The target is the proteic killer suppression protein of Actinomycetes. Its site is a largely helical surface, bordered by strands and loops that carry acidic side chains.

Target sequence: MDVGYKDNKLEKLCTNQREMQRKRPDIQKKLRLRINALRAAETLGDLVADDPGGAWHDLHGKRAGTWAGELSGNWRLLVEPTPNALSAVDATVVDIEDYH

The binder is an antibody Fv, with its heavy chain (HC) and light chain (LC) each numbered sequentially.

Starting design: VH: QVQLQQSGPRLVRPSQTLSLTCAISGDSIDDSDYLWSWIRQSPSRGLEWLGRTLVFYFGKNYYAVSVKSRITVNPDTSRNQFTLQLNSVTPEDTALYYCAREVNDAGSYHAFDYWGQGTLVTVSS VL: QSALTQPASVSGSPGQSITISCTGTSSDVGYRNYVSWYQQHPDKAPKVLLYDVSKRPSGVSSRFSGSKSGNTASLTISGLQAEDQADYHCSSLTSTRSIVFGGGTKLTVL

This is the structural model for those sequences.
């Protein structure tokens, strides 16, 4: 998929290994894996089927249109596919969130 | 140092299967920063991408539309290598075949940064 | 037939600058910034010169530069040298994650 980022801070964290190591060593390995998976997949549907370790799922309610991938037991990578459909080829990384 | 070493037969008869192997040294085939591709070159078509394998994703494969019905690319993680199988070949499949490492780094790279030495495959009776 | 259009040949003299064009569509060159350029000498595998339109790998001379406008990418070689005589190929990742190449350009250094 073509992967964008909500802002420059999030882009630097997700694309720069030194920044990732420095700020989030707790999730670095999984974050790198999830981003590489997003980039490698043709569509959101392929991502969901082919990255079972990500446990990708859509969110409901006020977060409808956002999908979550696993970074740890509690931490999730949040993305917005465009359109919100399994056929989407574009996604924007919008947050890294603690699911406590 | 990363090196891709190709092997396989150079002569294949029409309607048979073309099989090539690419052995990787200096890197691991399951590194998620990289994808592994087959590319061919002929005077009439130039460079033509055939397909790739995503070893870190259960060996998921993407193929060019032109060969999708005839191609299989298989990783072998235990041998650190991947193979090309192209079924039902015709003389139009005569080409110089390359394996290549495709960058998939989160830094938004797209390039084939390491290539095999090439294997000229002739399809004729 | 190649998916991307390049001139069949270009020529220049030592010390000059030349530009090679690569024209595609909104689904490839115009889709994003996933354009790469390869140099190929006779009987050798291609070698990456540029990726992401304009970025140089380590060890590639700053004489090689790239740009893109709309559906057309360009490779510029400044300060031409005899060893620059080779075939040059552009490539793009497409919106469906496939790869397309240009037909190649033969550069002659006179």
């Amino acid at each position: 998929m073509d992967v964008g980022y909500k802002d420059n801070k999030l882009e630097k964290l997700c694309t720069n290994q030194r920044e990732m190591q420095r700020k989030r060593p707790d999730i670095q390995k999984k974050l790198r894996l999830r981003i590489n998976a997003l980039r490698a997949a043709e569509t959101l549907g392929d991502l969901v089927a082919d990255d079972p370790g990500g446990a990708w799922h859509d969110l409901h309610g006020k977060r409808a249109g956002t999908w979550a991938g696993e970074l740890s037991g509690n931490w999730r990578l949040l993305v917005e596919p465009t359109p919100n459909a399994l056929s989407a080829v574009d996604a924007t990384v919008v947050d890294i969130e603690d699911y406590h | 140092q990363v090196q891709l070493q190709q092997s396989g037969p150079r002569l294949v008869r029409p309607s048979q299967t073309l099989s090539l192997t690419c052995a990787i040294s200096g890197d691991s085939i399951d590194d998620s920063d990289y994808l592994w591709s087959w590319i061919r070159q002929s005077p009439s078509r130039g460079l033509e991408w055939l397909g790739r394998t995503l070893v870190f994703y259960f060996g998921k494969n993407y193929y060019a539309v032109s060969v999708k019905s005839r191609i299989t690319v298989n990783p072998d993680t235990s041998r650190n290598q991947f193979t090309l199988q192209l079924n039902s070949v015709t003389p139009e499949d005569t080409a110089l075949y390359y394996c290549a490492r495709e960058v998939n780094d989160a830094g938004s790279y797209h390039a084939f940064d390491y290539w095999g030495q090439g294997t000229l495959v002739t399809v004729s009776s | 037939q190649s998916a991307l259009t390049q001139p069949a040949s270009v020529s220049g003299s030592p010390g000059q600058s030349i530009t090679i064009s690569c024209t595609g569509t909104s689904s490839d060159v115009g889709y994003r910034n996933y354009v790469s350029w390869y140099q190929q000498h006779p009987d050798k595998a291609p070698k990456v010169l540029l990726y992401d339109v304009s970025k140089r790998p380590s060890g590639v001379s700053s004489r090689f530069s790239g740009s893109k406008s709309g559906n057309t990418a360009s490779l510029t070689i400044s300060g031409l040298q005899a060893e620059d005589q080779a075939d040059y190929h552009c490539s793009s990742l497409t919106s469906t994650r496939s790869i397309v190449f240009g037909g190649g350009t033969k550069l002659t250094v006179l």

In the starting design, HC meets the target's helical residues R32, N36, A37 and A40, while LC reaches D2, E42, D90 and the backbone of R39. All structures and effects come from computation, and none has been measured. Each mutant is made from, and compared with, the best design so far, called the incumbent.

## HC L35K

HC L35K, in CDR-H1, is expected to weaken binding. The leucine only grazes target A40, and with lysine the complex cannot be modelled reliably. A charge may be poorly accommodated beside this small nonpolar residue, and the leucine stays.

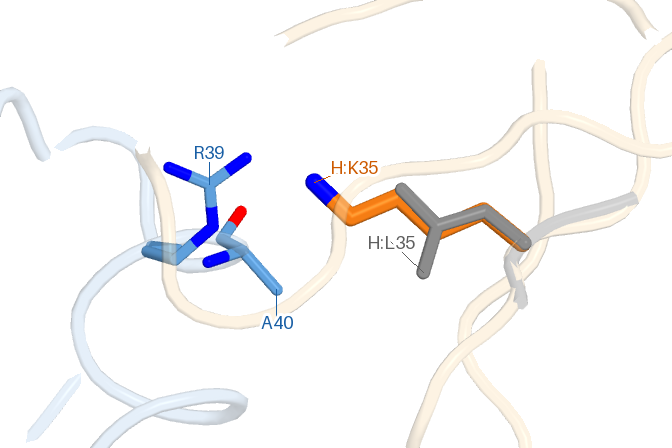
HC L35K is overlaid on the incumbent's pose near target R39 and A40, with the old side chain gray, the new one orange and target residues blue. Only one of the repeated predictions is pictured each time, with dashes for its possible hydrogen bonds; a bond that most other predictions lack is treated as absent in the text.

## LC T96V

Predicted binding under LC T96V, in CDR-L3, is impaired. The threonine lightly brushes target E42, whereas the valine mutant has no dependable pose. Valine keeps the shape but trades a hydroxyl for a methyl group, which may suit the acidic neighbor less well. Threonine is retained.

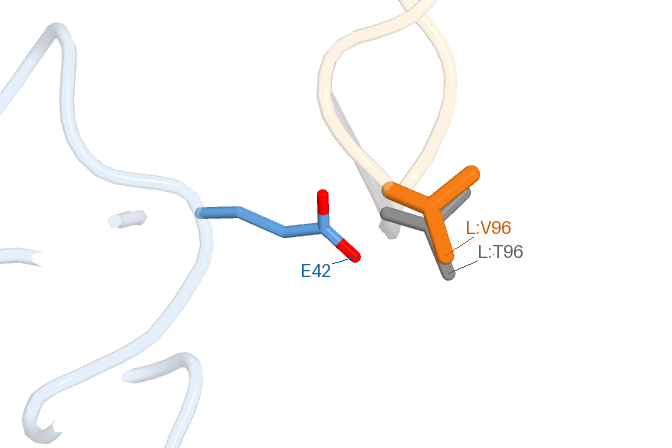
LC T96V is shown beside target E42.

## HC L54Y and HC G107L

Consider HC L54Y in CDR-H2 together with HC G107L in CDR-H3. The pair is predicted to hurt binding and is dropped. In the incumbent, HC L54 rests against target A40 and HC G107 skims target T15. Both replacements add bulk, so crowding is plausible, but the mutant's placement is uncertain and neither can be blamed alone.

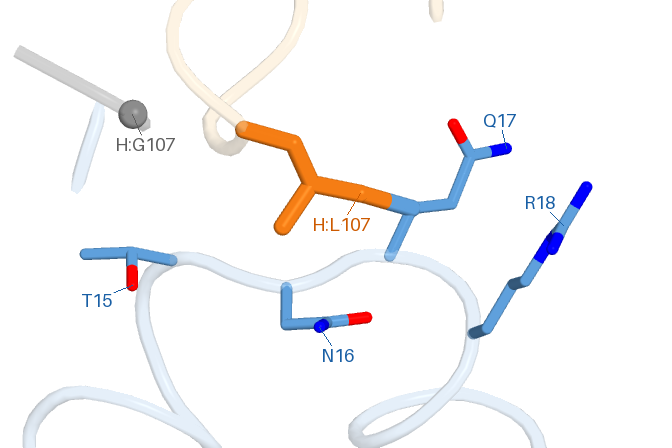
HC G107L is shown with target T15, N16, Q17 and R18.

## HC S32T and LC T96V

The mutant combining HC S32T with LC T96V is modelled to engage the target less strongly than the incumbent, and is set aside. HC S32, in CDR-H1, hydrogen-bonds to target N36 through both backbone and side chain, but no trustworthy model shows whether threonine does so. Because LC T96V is unfavorable alone, the result says little about HC S32T.

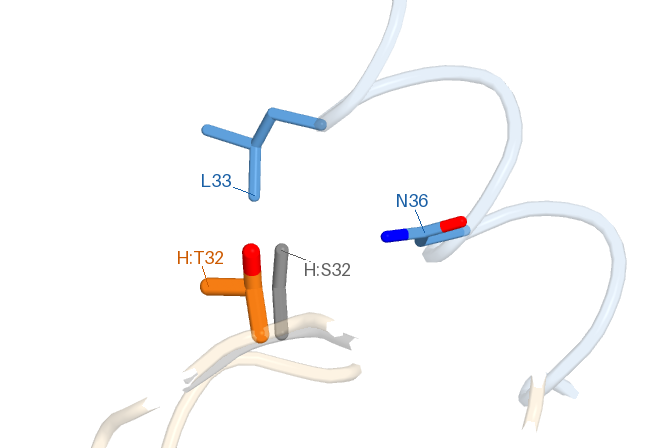
HC S32T is overlaid on the incumbent's pose near target L33 and N36.

## HC F58L and HC D105I

HC F58L with HC D105I is expected to weaken binding. HC F58, in CDR-H2, lies against target P52, and the backbone of HC D105, in CDR-H3, hydrogen-bonds to target R39. The mutant yields no clear binding geometry, so the loss cannot be traced to either replacement. Neither is kept.

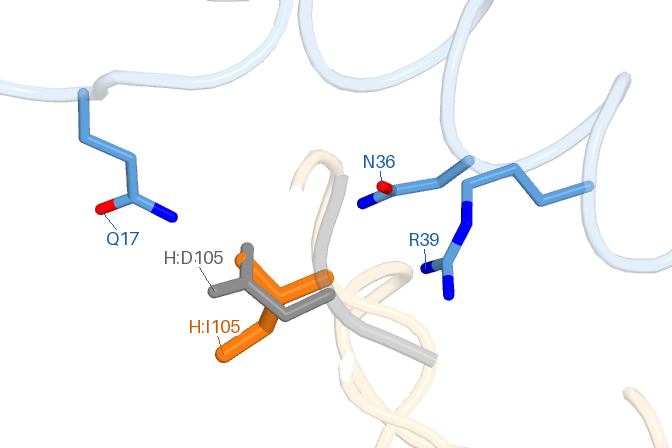
HC D105I is shown with target Q17, N36 and R39.

## HC D33T and HC N104D

Under HC D33T and HC N104D, computed binding is impaired, and the incumbent stands. HC D33, in CDR-H1, forms a salt bridge with target R32 and a hydrogen bond with target N36. HC N104, in CDR-H3, bonds to the backbone of that same asparagine. Threonine cannot make the salt bridge, and aspartate lacks the amide's hydrogen-bond donor. Either loss could matter, though there is no reliable pose to inspect.

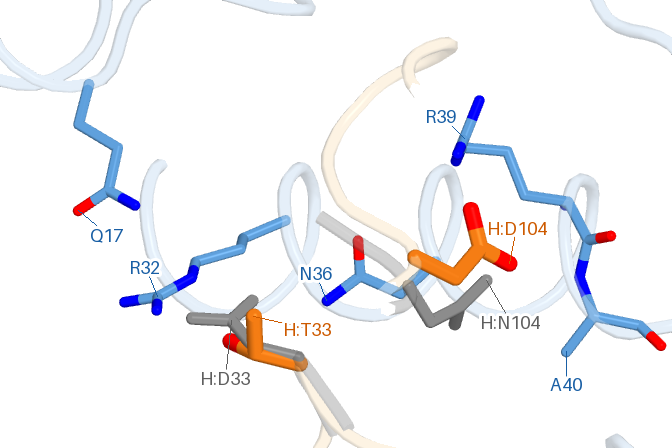
HC D33T and HC N104D are overlaid on the incumbent's pose near target R32, N36 and R39.

## HC L54I and LC R32K

Take HC L54I together with LC R32K, in CDR-L1. The pair is predicted to help binding, and this mutant becomes the incumbent. Isoleucine still sits against target A40, and lysine preserves the salt bridges to target D2 and D90. New hydrogen bonds appear elsewhere, from framework residue HC Y62 to target D46 and from the backbone of HC S108 to target R39. The gain may reflect a subtle resettling of the interface, for which neither replacement takes sole credit.

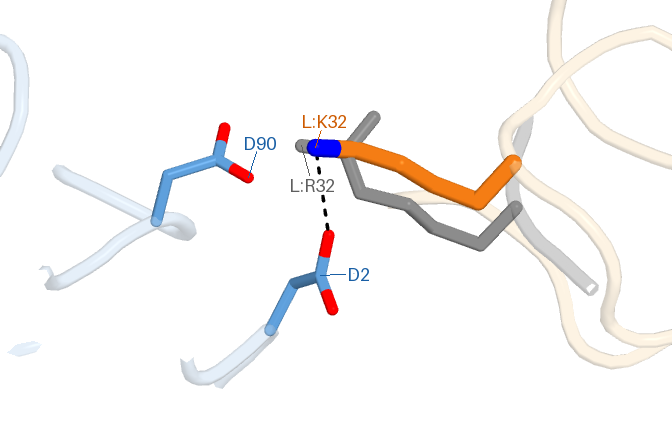
LC R32K is shown with target D2 and D90.

## LC S98R

The LC S98R mutant is predicted to engage the target far more strongly than the incumbent. The serine, in CDR-L3, makes no persistent contact, whereas arginine forms a salt bridge with target E42, and LC T96 now settles against that glutamate too. A long, positive side chain apparently reaches a charge that serine cannot. The replacement is carried forward.

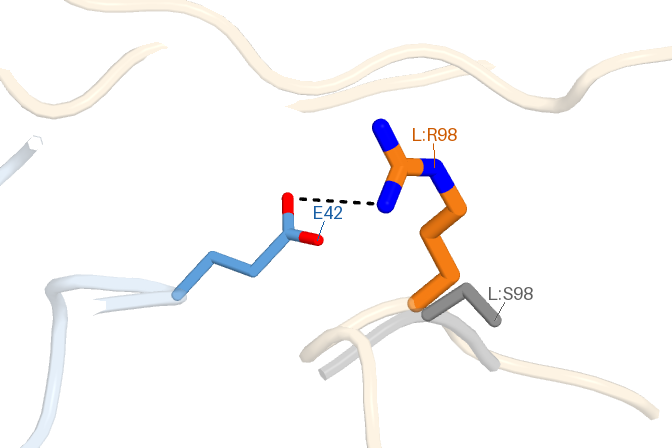
LC S98R is shown beside target E42.

## LC S95R

LC S95R, also in CDR-L3, is expected to leave binding about as it is. Serine only grazes target V89, while arginine lies against it and forms a salt bridge with target D90. Meanwhile HC F58 loses contact with target P52, which may offset the gain. An added salt bridge need not bring a net benefit, and serine stays.

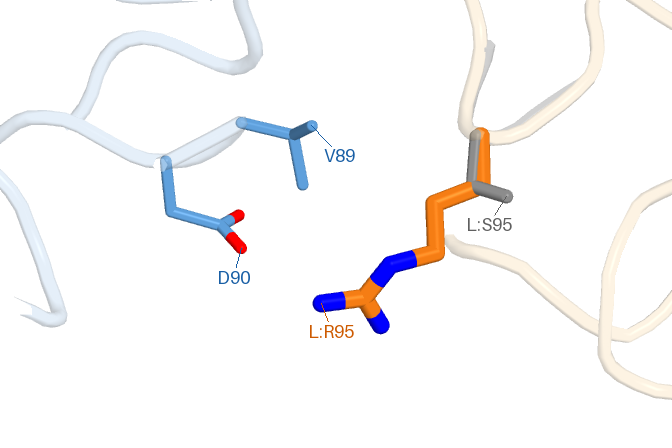
LC S95R is shown with target V89 and D90.

## LC R97Q

Predicted binding under LC R97Q is severely impaired. This CDR-L3 arginine hydrogen-bonds to the backbone of target R39 and lies against target E42. With glutamine, the binder cannot be placed with confidence. Glutamine can donate hydrogen bonds but is shorter and neutral, suggesting that reach or charge matters here. Arginine is retained.

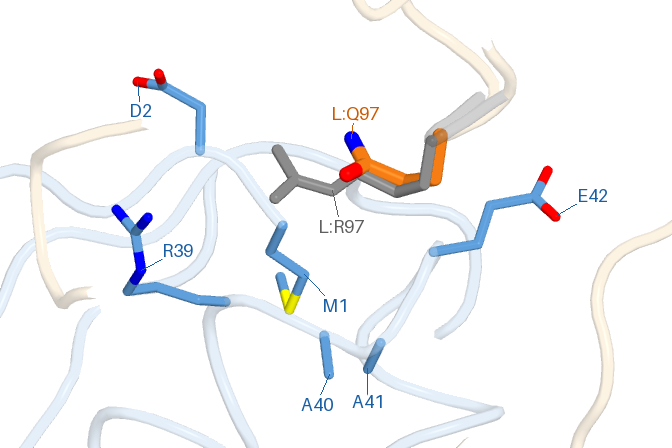
LC R97Q is overlaid on the incumbent's pose near target M1, R39 and E42.

## HC F56W

Consider HC F56W, in CDR-H2. It makes no appreciable difference to predicted binding. Phenylalanine covers target N36 and A37, and tryptophan extends that coverage to A40. The helix face seems to accept a larger ring without rewarding it, so the incumbent stands.

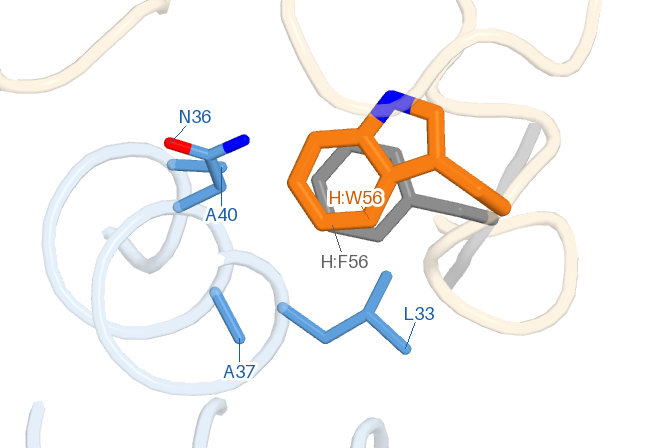
HC F56W is shown with target L33, N36, A37 and A40.

## HC G107N and LC S95T

The mutant bearing HC G107N and LC S95T is modelled to engage the target about as strongly as the incumbent. Asparagine makes fuller contact with target T15 than glycine does, while threonine, like serine, only brushes target V89. Both positions appear to have some latitude, but neither replacement is adopted.

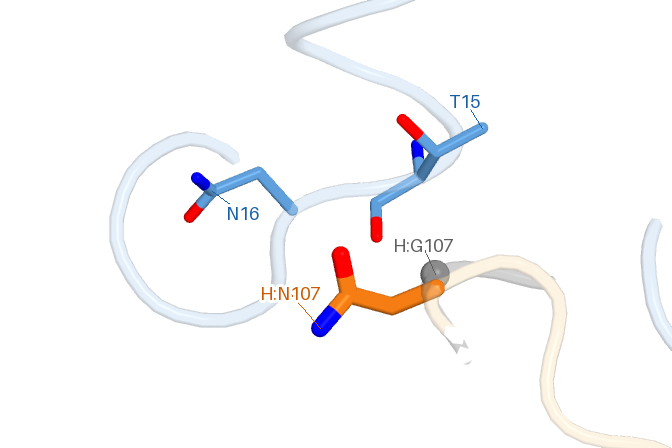
HC G107N is shown with target T15 and N16.

## HC I54N

HC I54N is expected to weaken binding. Isoleucine fits against target A40, which asparagine scarcely reaches. Its neighbors' contacts also change: HC F56 leaves target N36 and A37, and HC Y57 trades target A41 for contact with N36 and a hydrogen bond to the L33 backbone. An aliphatic side chain probably both suits the alanine and helps position these rings. Isoleucine stays.

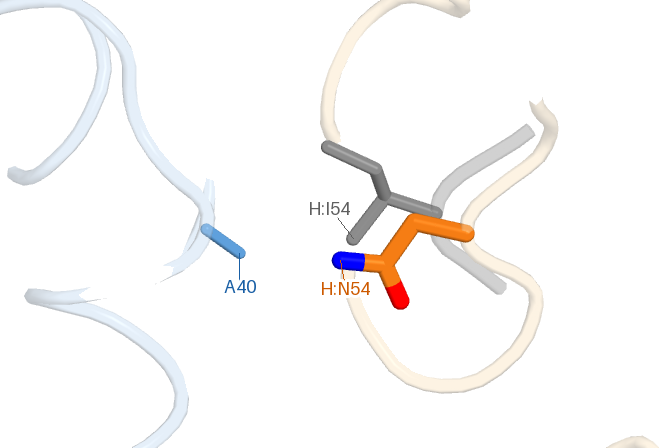
HC I54N is shown beside target A40.

## HC D33Y

Computed binding under HC D33Y is essentially preserved. The salt bridge to target R32 and the hydrogen bond to N36 give way to a tyrosine that lies along R32 and hydrogen-bonds to it and to target Q17. HC Y57 also loses contact with target A41. The exchange appears roughly even, and aspartate remains.

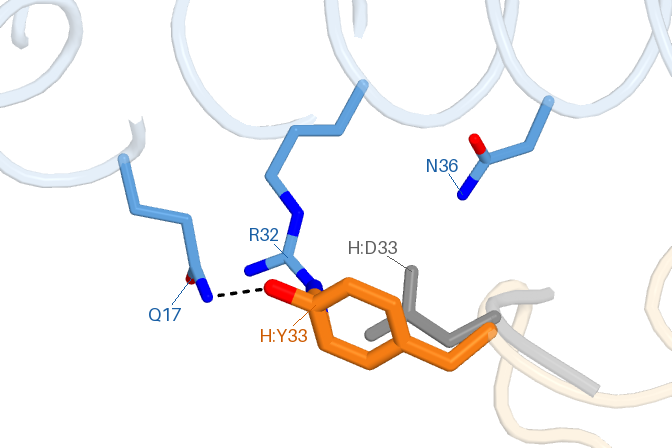
HC D33Y is shown with target Q17, R32 and N36.

## HC D105W

Take HC D105W, in CDR-H3. It is predicted to help binding and is carried forward. In the incumbent, the aspartate hydrogen-bonds to target Q17. Tryptophan instead nestles against target T15, M20 and R32. Elsewhere, HC F56 and Y57 gain contact with target A40, and HC A106 with target R39, while HC Y57 leaves target A41 and HC F58 leaves target P52.

The broad indole probably covers nonpolar surface that aspartate leaves exposed. Isoleucine at this position appears only alongside HC F58L, so that poorer outcome does not establish whether a ring is required.

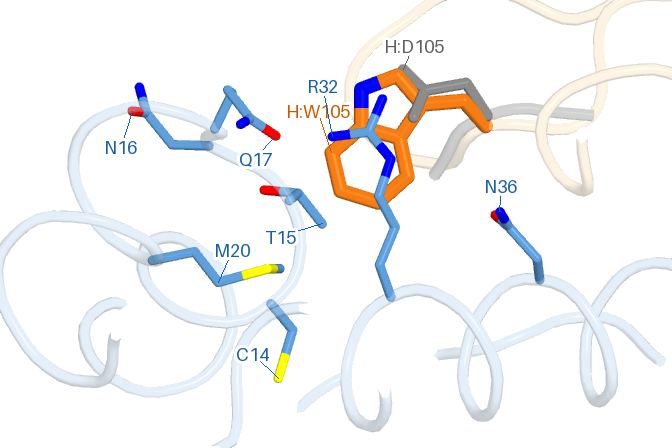
HC D105W is shown among target residues including T15, Q17, M20 and R32.

## LC R97Y

The LC R97Y mutant is predicted to engage the target far less strongly than the incumbent, and is dropped. The arginine by now hydrogen-bonds to the backbones of target M1 and R39 while resting against E42. Tyrosine gives no credible pose. As with glutamine, a neutral hydrogen-bonding group seems a poor substitute for the guanidinium.

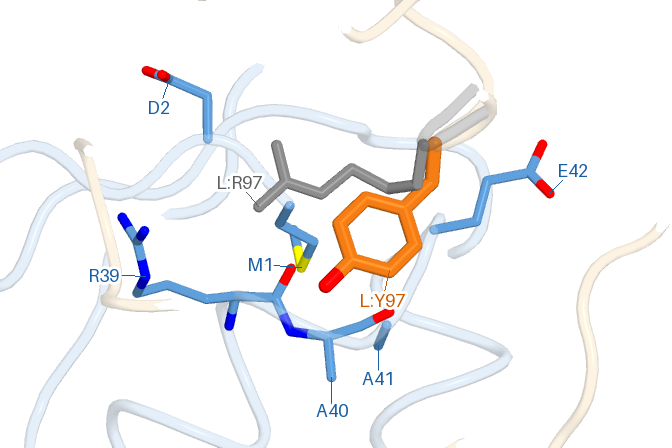
LC R97Y is overlaid on the incumbent's pose near target M1, R39 and E42.

## The resulting design

The best design carries HC L54I, HC D105W, LC R32K and LC S98R. Its interface is confidently modelled, and its predicted binding is far better than that of the start.

Final design: VH: QVQLQQSGPRLVRPSQTLSLTCAISGDSIDDSDYLWSWIRQSPSRGLEWLGRTIVFYFGKNYYAVSVKSRITVNPDTSRNQFTLQLNSVTPEDTALYYCAREVNWAGSYHAFDYWGQGTLVTVSS VL: QSALTQPASVSGSPGQSITISCTGTSSDVGYKNYVSWYQQHPDKAPKVLLYDVSKRPSGVSSRFSGSKSGNTASLTISGLQAEDQADYHCSSLTSTRRIVFGGGTKLTVL

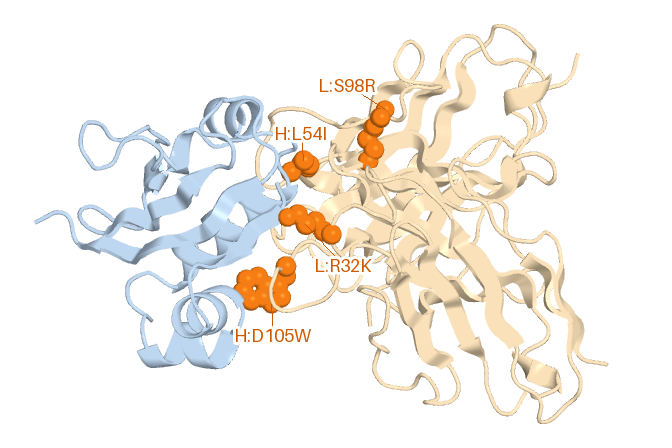
The final complex is shown with the target pale blue, the binder pale orange and the side chains that differ from the start as orange spheres.

The predictions favor positive LC side chains at the target's acidic edge. Arginine at LC 97 grips the target backbone beside E42, and lysine at LC 32 pairs with target D2 and D90. Arginine at LC 98 brings the largest predicted gain, although its salt bridge to E42 is not evident in the final model.

Along the helices, they favor an aliphatic residue at HC 54 against target A40, aromatic rings at HC 56 and 57, and tryptophan at HC 105 over target T15, M20 and R32. Polar residues at HC 32, 33 and 104 hydrogen-bond to target N36, while HC K60 and Y62 engage target D46.

Above all, the predictions disfavor glutamine or tyrosine at LC 97. They also count against lysine at HC 35, asparagine at HC 54 and valine at LC 96. Extra contact from larger side chains at HC 56 or LC 95 is tolerated, but brings no expected advantage.